User: The target is a bacterial anti-sigma factor antagonist: MNFDVTEERGVILIILNGEMVGGPDATALSEKLHDLITDNKKKIMLDMSEVRWMNSSGLGILIGALNTIRKADGNLKLFGLTDKPRHLLKITQLDKVFDICQTKEEAIDQFV

The starting design is a 91-residue minibinder: SDYKELAKEAIEEFLEKAKKNGYSEEEIEELREIFDESVKPVEDYLSDDFVKFLRSFLEFLYSPMLKDKENIKEFIKKFFKALAELEKEEQ

Backbone model:
């Protein structure tokens, strides 16, 4: 997994690419989130439209991101869930925990 | 292995917080049994990443745990049941 970071209308967009399966990718994303928080960038959305596979370690990445952002009184939104990540969030009941939007525009509109 | 002990340590730290927040000794033992039963199916997949995941999950549970004890027990059971099924599929 890799990720790209942009900013759009005051909201940080993190575009995830590849499989969410843990390892070095979790560390890199966690470090990036801490940097963003240090820069007072606390409105964050994850584009998951290119993430087609996820395992339990990948769930840990998402939970870790949520914990990091909540500690800073920030807000995290997910959009573009594909079938496998959506199913995993539902069976673990995390779909009730994450703020899930259908599109990027919907996520941005809820921040502004 | 070392990861079994690290996982146990993380769970006991969580249970100690629960005790300080008004859980009875009986309620603590119920939670411990739930965790013990829930982690057993994934014991062979324990790793440094799993321990980090577990600590993140336990941290996430802290607020909801303090509000609704029965909801937390069911959430933990369902969560680990889902993980066990996922780990079997990933081999």
């Amino acid at each position: 997994m890799n990720f790209d970071v942009t900013e759009e209308r005051g909201v940080i967009l993190i575009i995830l690419n590849g499989e969410m399966v843990g390892g070095p990718d979790a560390t890199a994303l966690s470090e990036k989130l801490h940097d963003l928080i240090t820069d007072n960038k606390k409105k964050i959305m994850l584009d998951m439209s290119e993430v087609r596979w996820m395992n339990s370690s990948g769930l840990g990445i998402l939970i870790g991101a949520l914990n990091t952002i909540r500690k800073a009184d920030g807000n995290l939104k997910l959009f573009g869930l594909t079938d496998k990540p959506r199913h995993l969030l539902k069976i673990t009941q995390l779909d009730k925990v994450f703020d899930i939007c259908q599109t990027k525009e919907e996520a941005i509109d809820q921040f502004v | 292995s070392d990861y079994k002990e690290l996982a146990k340590e993380a769970i006991e730290e969580f249970l100690e917080k629960a005790k300080k927040n008004g859980y009875s000794e009986e309620e603590i033992e119920e939670l411990r049994e739930i965790f013990d039963e829930s982690v057993k199916p994934v014991e062979d997949y324990l790793s440094d990443d799993f321990v980090k995941f577990l600590r993140s999950f336990l941290e996430f549970l802290y607020s909801p745990m303090l509000k609704d004890k029965e909801n937390i027990k069911e959430f933990i059971k369902k969560f680990f049941k889902a993980l066990a099924e996922l780990e079997k599929e990933e081999q």

Where do they meet?

Expert: The binder's third helix lies across a mostly helical site. Target Leu59, Ile63, Leu88, Ile91, Leu94 and Val97 offer hydrophobic surface, while target Ser56, Asn67 and Lys71 offer polar partners. Every structure and binding outcome here comes from computation rather than experiment.

User: Would one expect the binder variant Phe53Val/Ala82Gly to bind less well than the start?

Expert: No, far better binding is predicted, and it becomes the running best. Binder Phe53 rests against target Leu59, Gly60 and Ile63, whereas valine keeps only Gly60. Binder position 82 also eases away from target Ile91 and Thr92. Contacts shift elsewhere, with binder Phe75 reaching target Val97 and binder Glu89 hydrogen-bonding to target His87. Smaller residues may let the helix settle better, though neither swap can be credited alone.

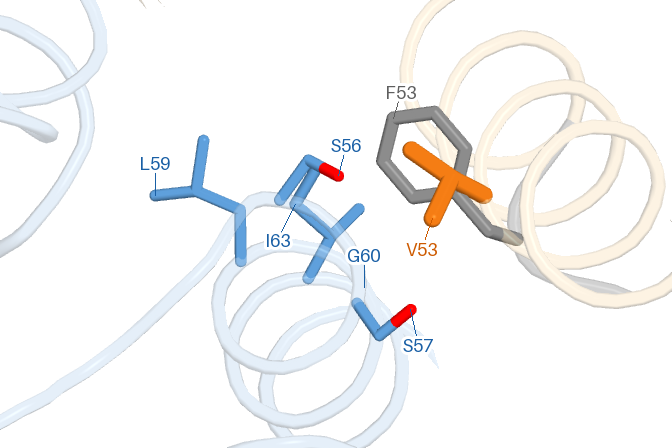
Phe53Val, with the old side chain gray, the new one orange, and target Ser56, Ser57, Leu59, Gly60 and Ile63 blue. Throughout, dashed lines are the polar contacts of just the one model drawn; the description keeps to bonds found in a majority of the models.

User: How would Glu59Gln/Glu90Tyr change engagement with the target?

Expert: It greatly weakens predicted engagement. Binder Gln59 hydrogen-bonds to target Asn67 but gives up the salt bridge to target Lys71. Binder Tyr90 adds contact with target Trp53, which apparently cannot compensate.

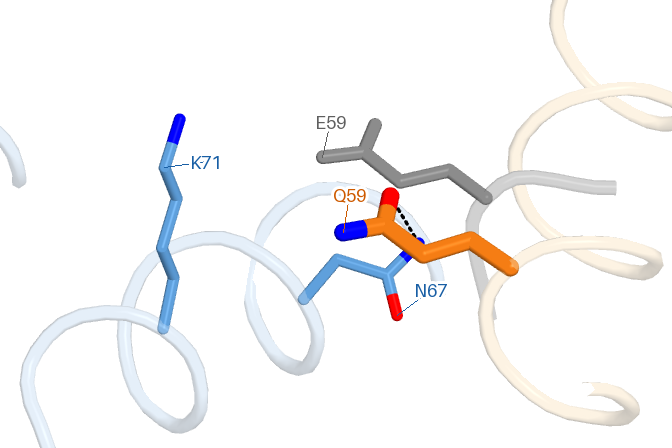
Glu59Gln beside target Asn67 and Lys71.

User: Does Pro64Asp/Gly82Arg hold the target more tightly?

Expert: Seemingly not; its modelled grip loosens sharply. Binder Asp64 gains a salt bridge to target Arg70, and binder Arg82 meets target Ile91, but the hydrogen bond to target His87 disappears. Arginine may be too bulky where glycine allows a close approach.

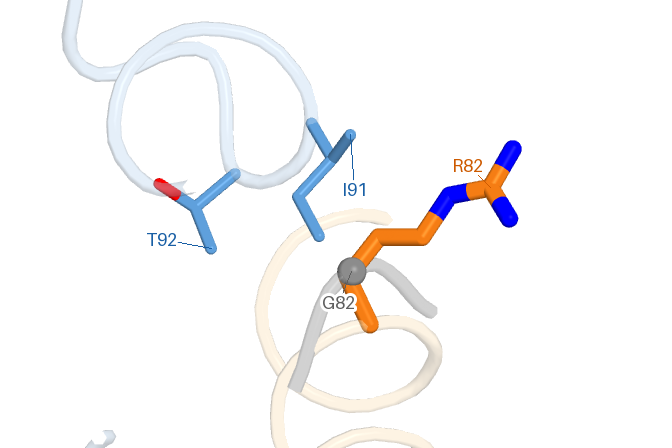
Gly82Arg beside target Ile91 and Thr92.

User: Would one expect Glu59Lys/Lys78Ile/Glu85Gln/Leu86His to bind less well than the running best?

Expert: Yes, far weaker binding is expected. No reliable bound arrangement emerges, so the new contacts are unknown. Plausibly, binder Lys59 repels target Lys71, and histidine poorly replaces binder Leu86 against target Leu88.

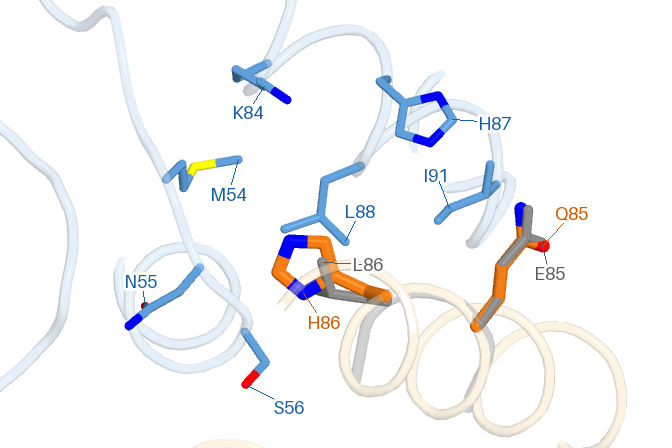
Leu86His and Glu85Gln, with target Ser56, His87, Leu88 and Ile91.

User: What would Glu59Ala/Glu87Asp do to engagement?

Expert: Computed engagement becomes much weaker. Binder Ala59 cannot pair with target Lys71, and binder Asp87 loses the hydrogen bond to target Ser56. Aspartate keeps glutamate's charge, so reach may matter there.

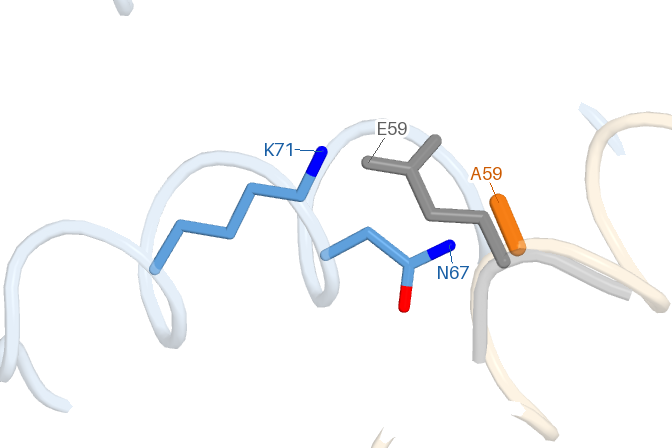
Glu59Ala beside target Asn67 and Lys71.

User: Does Phe60Glu/Glu85Leu grip more tightly?

Expert: Seemingly not; a far looser grip is predicted. Binder Phe60 lies against target Leu66, Arg70 and Val97, while glutamate keeps only Arg70. The bonds to target Asn67 and Lys71 also go, and binder position 85 still only grazes target Ile91. Placing a charge on a hydrophobic patch is the likelier cause.

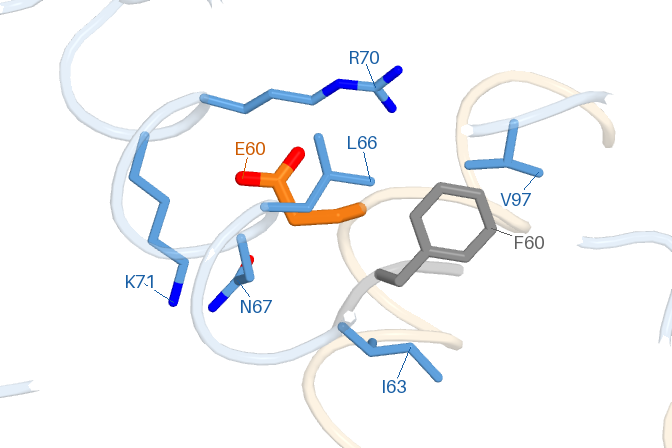
Phe60Glu among target Leu66, Asn67, Arg70, Lys71 and Val97.

User: Should one anticipate weaker binding from Val53Ile/Glu59Ile?

Expert: Yes, weaker binding is predicted. The binder shifts, and its position 53 trades target Gly60 for Leu59, Ile63, Thr92 and Leu94. That added packing seems not to repay the lost salt bridge to target Lys71 and backbone hydrogen bond to target Asn67.

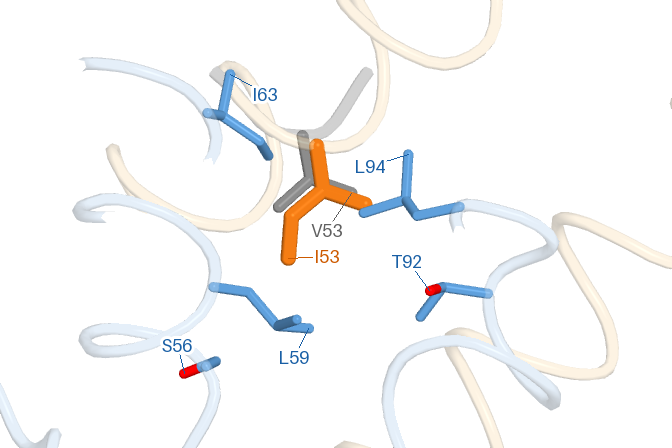
Val53Ile, with the old binder laid onto the new pose, near target Leu59, Ile63, Thr92 and Leu94.

User: How would Leu83Asn/Glu90Asp alter engagement?

Expert: It weakens modelled engagement. Binder Asn83 turns a faint contact with target Ser56 into a hydrogen bond, and binder Asp90 leaves target Asn55 for Trp53 and a salt bridge with Lys84. However, binder Phe79 loses target Ile63, Thr92 and Leu94, packing that may be worth more than these polar gains.

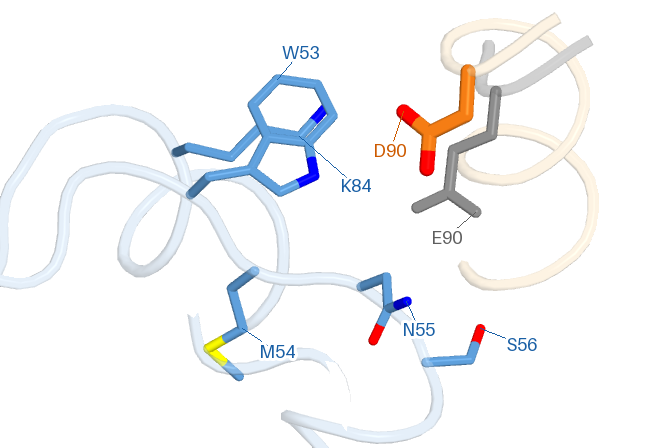
Glu90Asp near target Trp53, Asn55 and Lys84.

User: Does Ser56Ala/Pro64Ile/Leu86Ile/Glu90Ala hold on more firmly?

Expert: Apparently not; its predicted hold is far weaker. Binder Ala56 preserves serine's contacts, but binder Ile86 keeps target Leu88 without Ser56, and binder Ala90 lets go of target Asn55. Packing against target Leu66 and Leu94 also fades. The losses are too scattered to blame one swap.

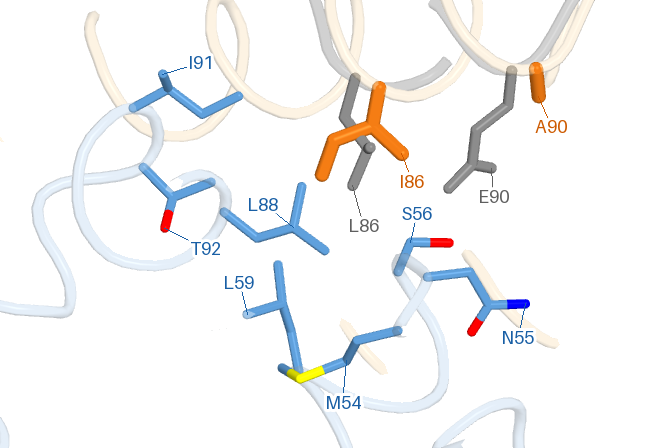
Leu86Ile and Glu90Ala near target Asn55, Ser56, Leu88 and Ile91.

User: Would Val53Pro/Lys78His/Phe79Val/Glu90Ala be expected to bind less well?

Expert: Yes, much weaker binding is expected, and the binder cannot be placed reliably. Proline may disrupt the binding helix, and valine may be too short to replace binder Phe79 across target Ile63, Thr92 and Leu94.

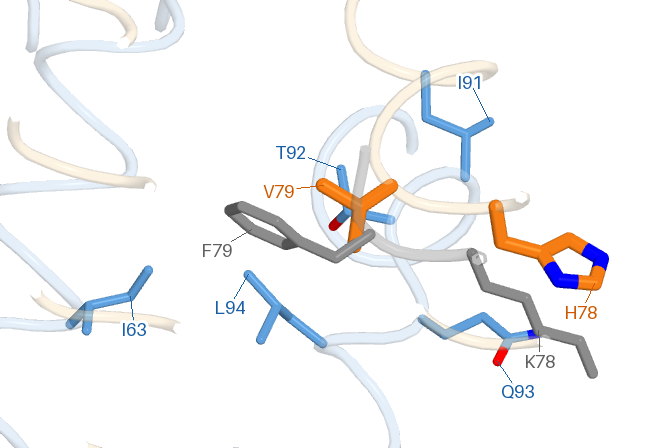
Lys78His and Phe79Val, with target Ile63, Thr92, Gln93 and Leu94.

User: How would Phe60Glu/Leu86Trp affect engagement?

Expert: It weakens predicted engagement. Binder Trp86 spreads beyond target Leu88 to Trp53, Lys84, His87 and Ile91, and hydrogen-bonds to the backbone of target Met54. Binder Glu60 forms a salt bridge with target Arg70 but again abandons Leu66 and Val97, which may outweigh those gains.

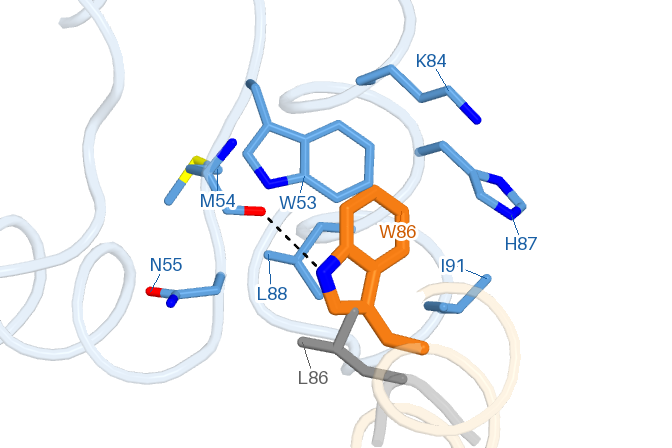
Leu86Trp among target Trp53, Met54, Lys84, His87, Leu88 and Ile91.

User: Does Phe60Leu/Leu86Ile hold the target more tightly?

Expert: Seemingly yes; predicted binding improves, making this the running best. Binder Leu60 keeps target Val97 and exchanges Leu66 and Arg70 for Ile63. Binder Ile86 adds target Ile91 to Ser56 and Leu88. Both swaps change shape while staying hydrophobic, which may improve the fit, although Leu86Ile also appears in an earlier losing trial.

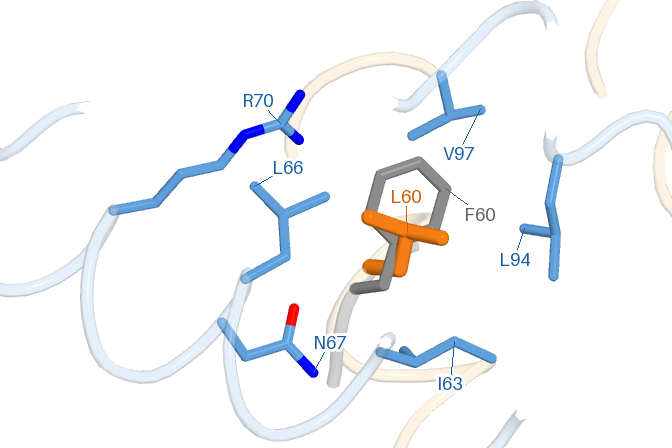
Phe60Leu among target Ile63, Leu66, Arg70 and Val97.

User: Would one expect Leu6Glu/Asp49Glu/Glu89Ala/Glu90Ala to bind less well than that?

Expert: No, comparable binding is expected, and the swaps are not kept. Binder position 6 has no steady contact either way. The other swaps give up bonds to target Ser57, Lys84 and His87 and contact with Asn55, while binder Val53 regains target Gly60. Those polar links may be dispensable, perhaps because water competes for them.

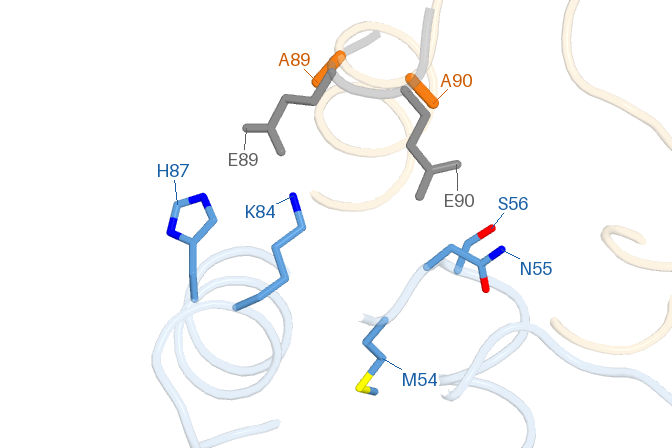
Glu89Ala and Glu90Ala near target Asn55, Lys84 and His87.

User: How would Asp49Glu/Ser56Leu change engagement?

Expert: It leaves computed engagement about the same, so the running best stands. Binder Glu49 retains the hydrogen bond to target Ser57. Binder Leu56 keeps serine's contacts with target Ile63 and Asn67 and adds Gly60 and Gly64, without evident net benefit.

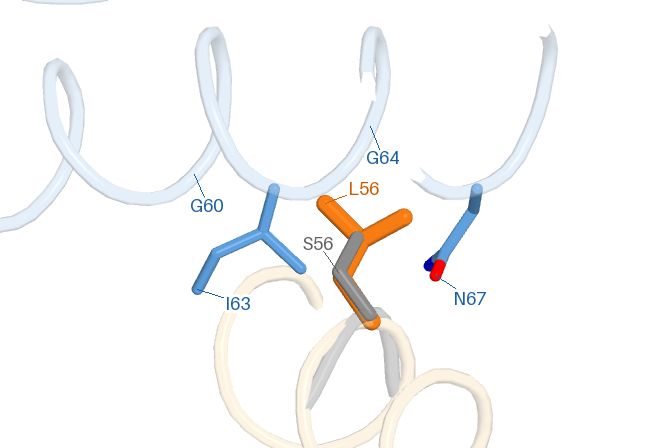
Ser56Leu beside target Gly60, Ile63, Gly64 and Asn67.

User: Does Leu54Ile/Ser56Leu/Pro64Ile/Phe75Arg grip more tightly?

Expert: Seemingly yes; the modelled grip tightens, and all four swaps carry forward. Binder Leu56 adds target Gly60, while binder Ile54 makes no steady contact. Binder Ile64 only brushes target Arg70, and binder Arg75 touches target Gln93 and Val97 more lightly than phenylalanine does. The gain may be indirect, since binder Ser63 now hydrogen-bonds to target Arg70 and binder Leu60 reaches target Leu66.

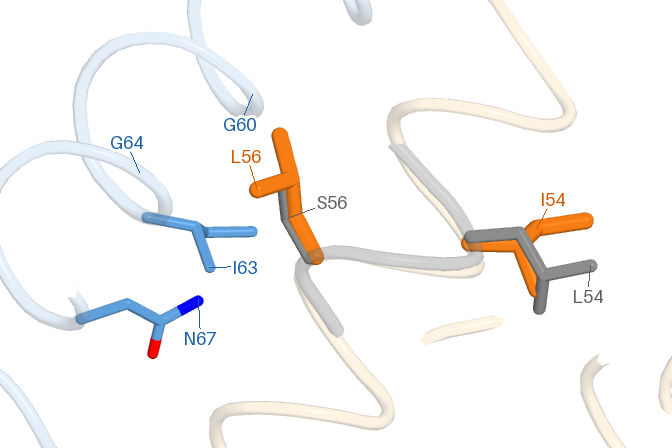
Ser56Leu and Leu54Ile, with target Gly60, Ile63, Gly64 and Asn67.

User: Should one anticipate weaker binding from Val53Gln/Glu59Asp/Phe79Tyr/Glu90Ala?

Expert: Yes, weaker binding is predicted. Binder Gln53 settles against target Ser56 and Ser57, but the shorter binder Asp59 loses the salt bridge to target Lys71. Binder Tyr79 keeps target Leu94 without Ile63 or Thr92, perhaps because its hydroxyl suits that surface poorly. The hydrogen bonds to target Arg70 also vanish.

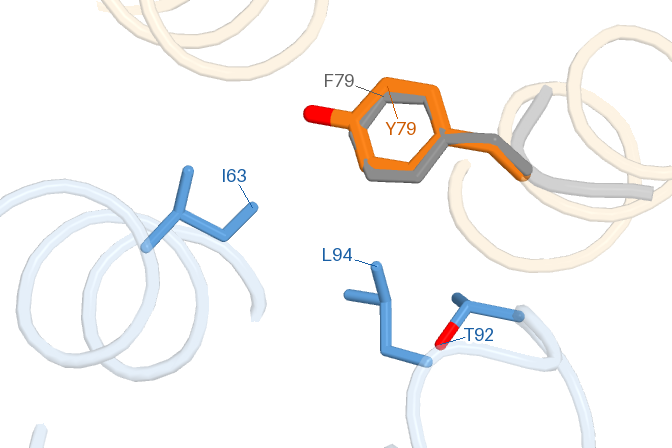
Phe79Tyr beside target Ile63, Thr92 and Leu94.

User: What would Asp68Ser/Glu70Lys do to engagement?

Expert: Predicted engagement is essentially unchanged, and the swaps are not kept. Neither position steadily contacts the target before or after. Some packing rearranges elsewhere, including losses at binder Phe79, and the contacts do not explain why that costs so little.

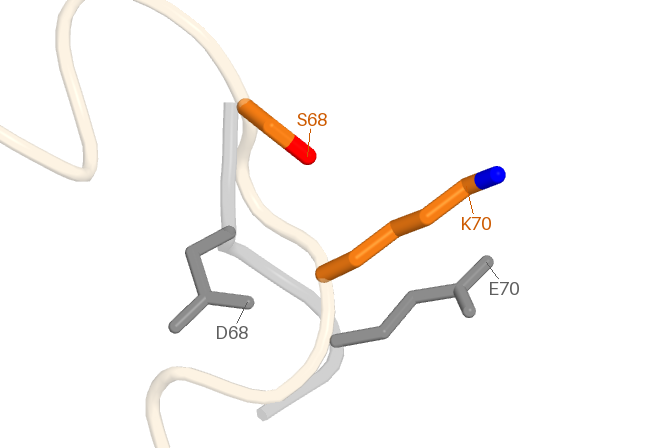
Asp68Ser and Glu70Lys, with no target residue close enough to draw.

User: Which design is best overall?

Expert: It is Phe53Val/Leu54Ile/Ser56Leu/Phe60Leu/Pro64Ile/Phe75Arg/Ala82Gly/Leu86Ile, which has a confidently modelled interface and far better predicted binding than the start.

Its sequence is: SDYKELAKEAIEEFLEKAKKNGYSEEEIEELREIFDESVKPVEDYLSDDFVKVIRLFLELLYSIMLKDKENIKERIKKFFKGLAEIEKEEQ

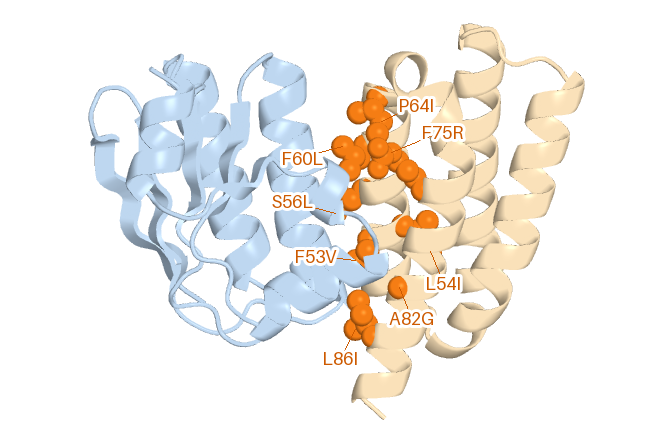
The final complex, with the target pale blue, the binder pale orange, and side chains that differ from the start as orange spheres.

User: What does this target want from a binder?

Expert: The predictions favor a helix with a closely fitted hydrophobic face. Binder Leu56 covers target Gly60 and Ile63; binder Leu60 meets target Ile63, Leu66 and Val97; binder Phe79 spans target Ile63, Thr92 and Leu94; and binder Ile86 meets target Leu88 and Ile91. Small residues at binder positions 53 and 82 are favored as a pair.

Around that face, they favor polar groups that reach their partners: binder Glu59 to target Lys71, binder Glu87 to target Ser56, and binder Ser63 to target Arg70. Binder Lys78 stays against target Gln93, while binder Glu89 and Glu90 appear more replaceable.

On the binder, the predictions disfavor replacing Glu59 or Phe79, shortening Glu87, and placing glutamate at 60, arginine at 82 or proline at 53. New salt bridges do not rescue the variants that disturb the central packing. Every trial combines swaps, so these preferences for individual positions remain inferences.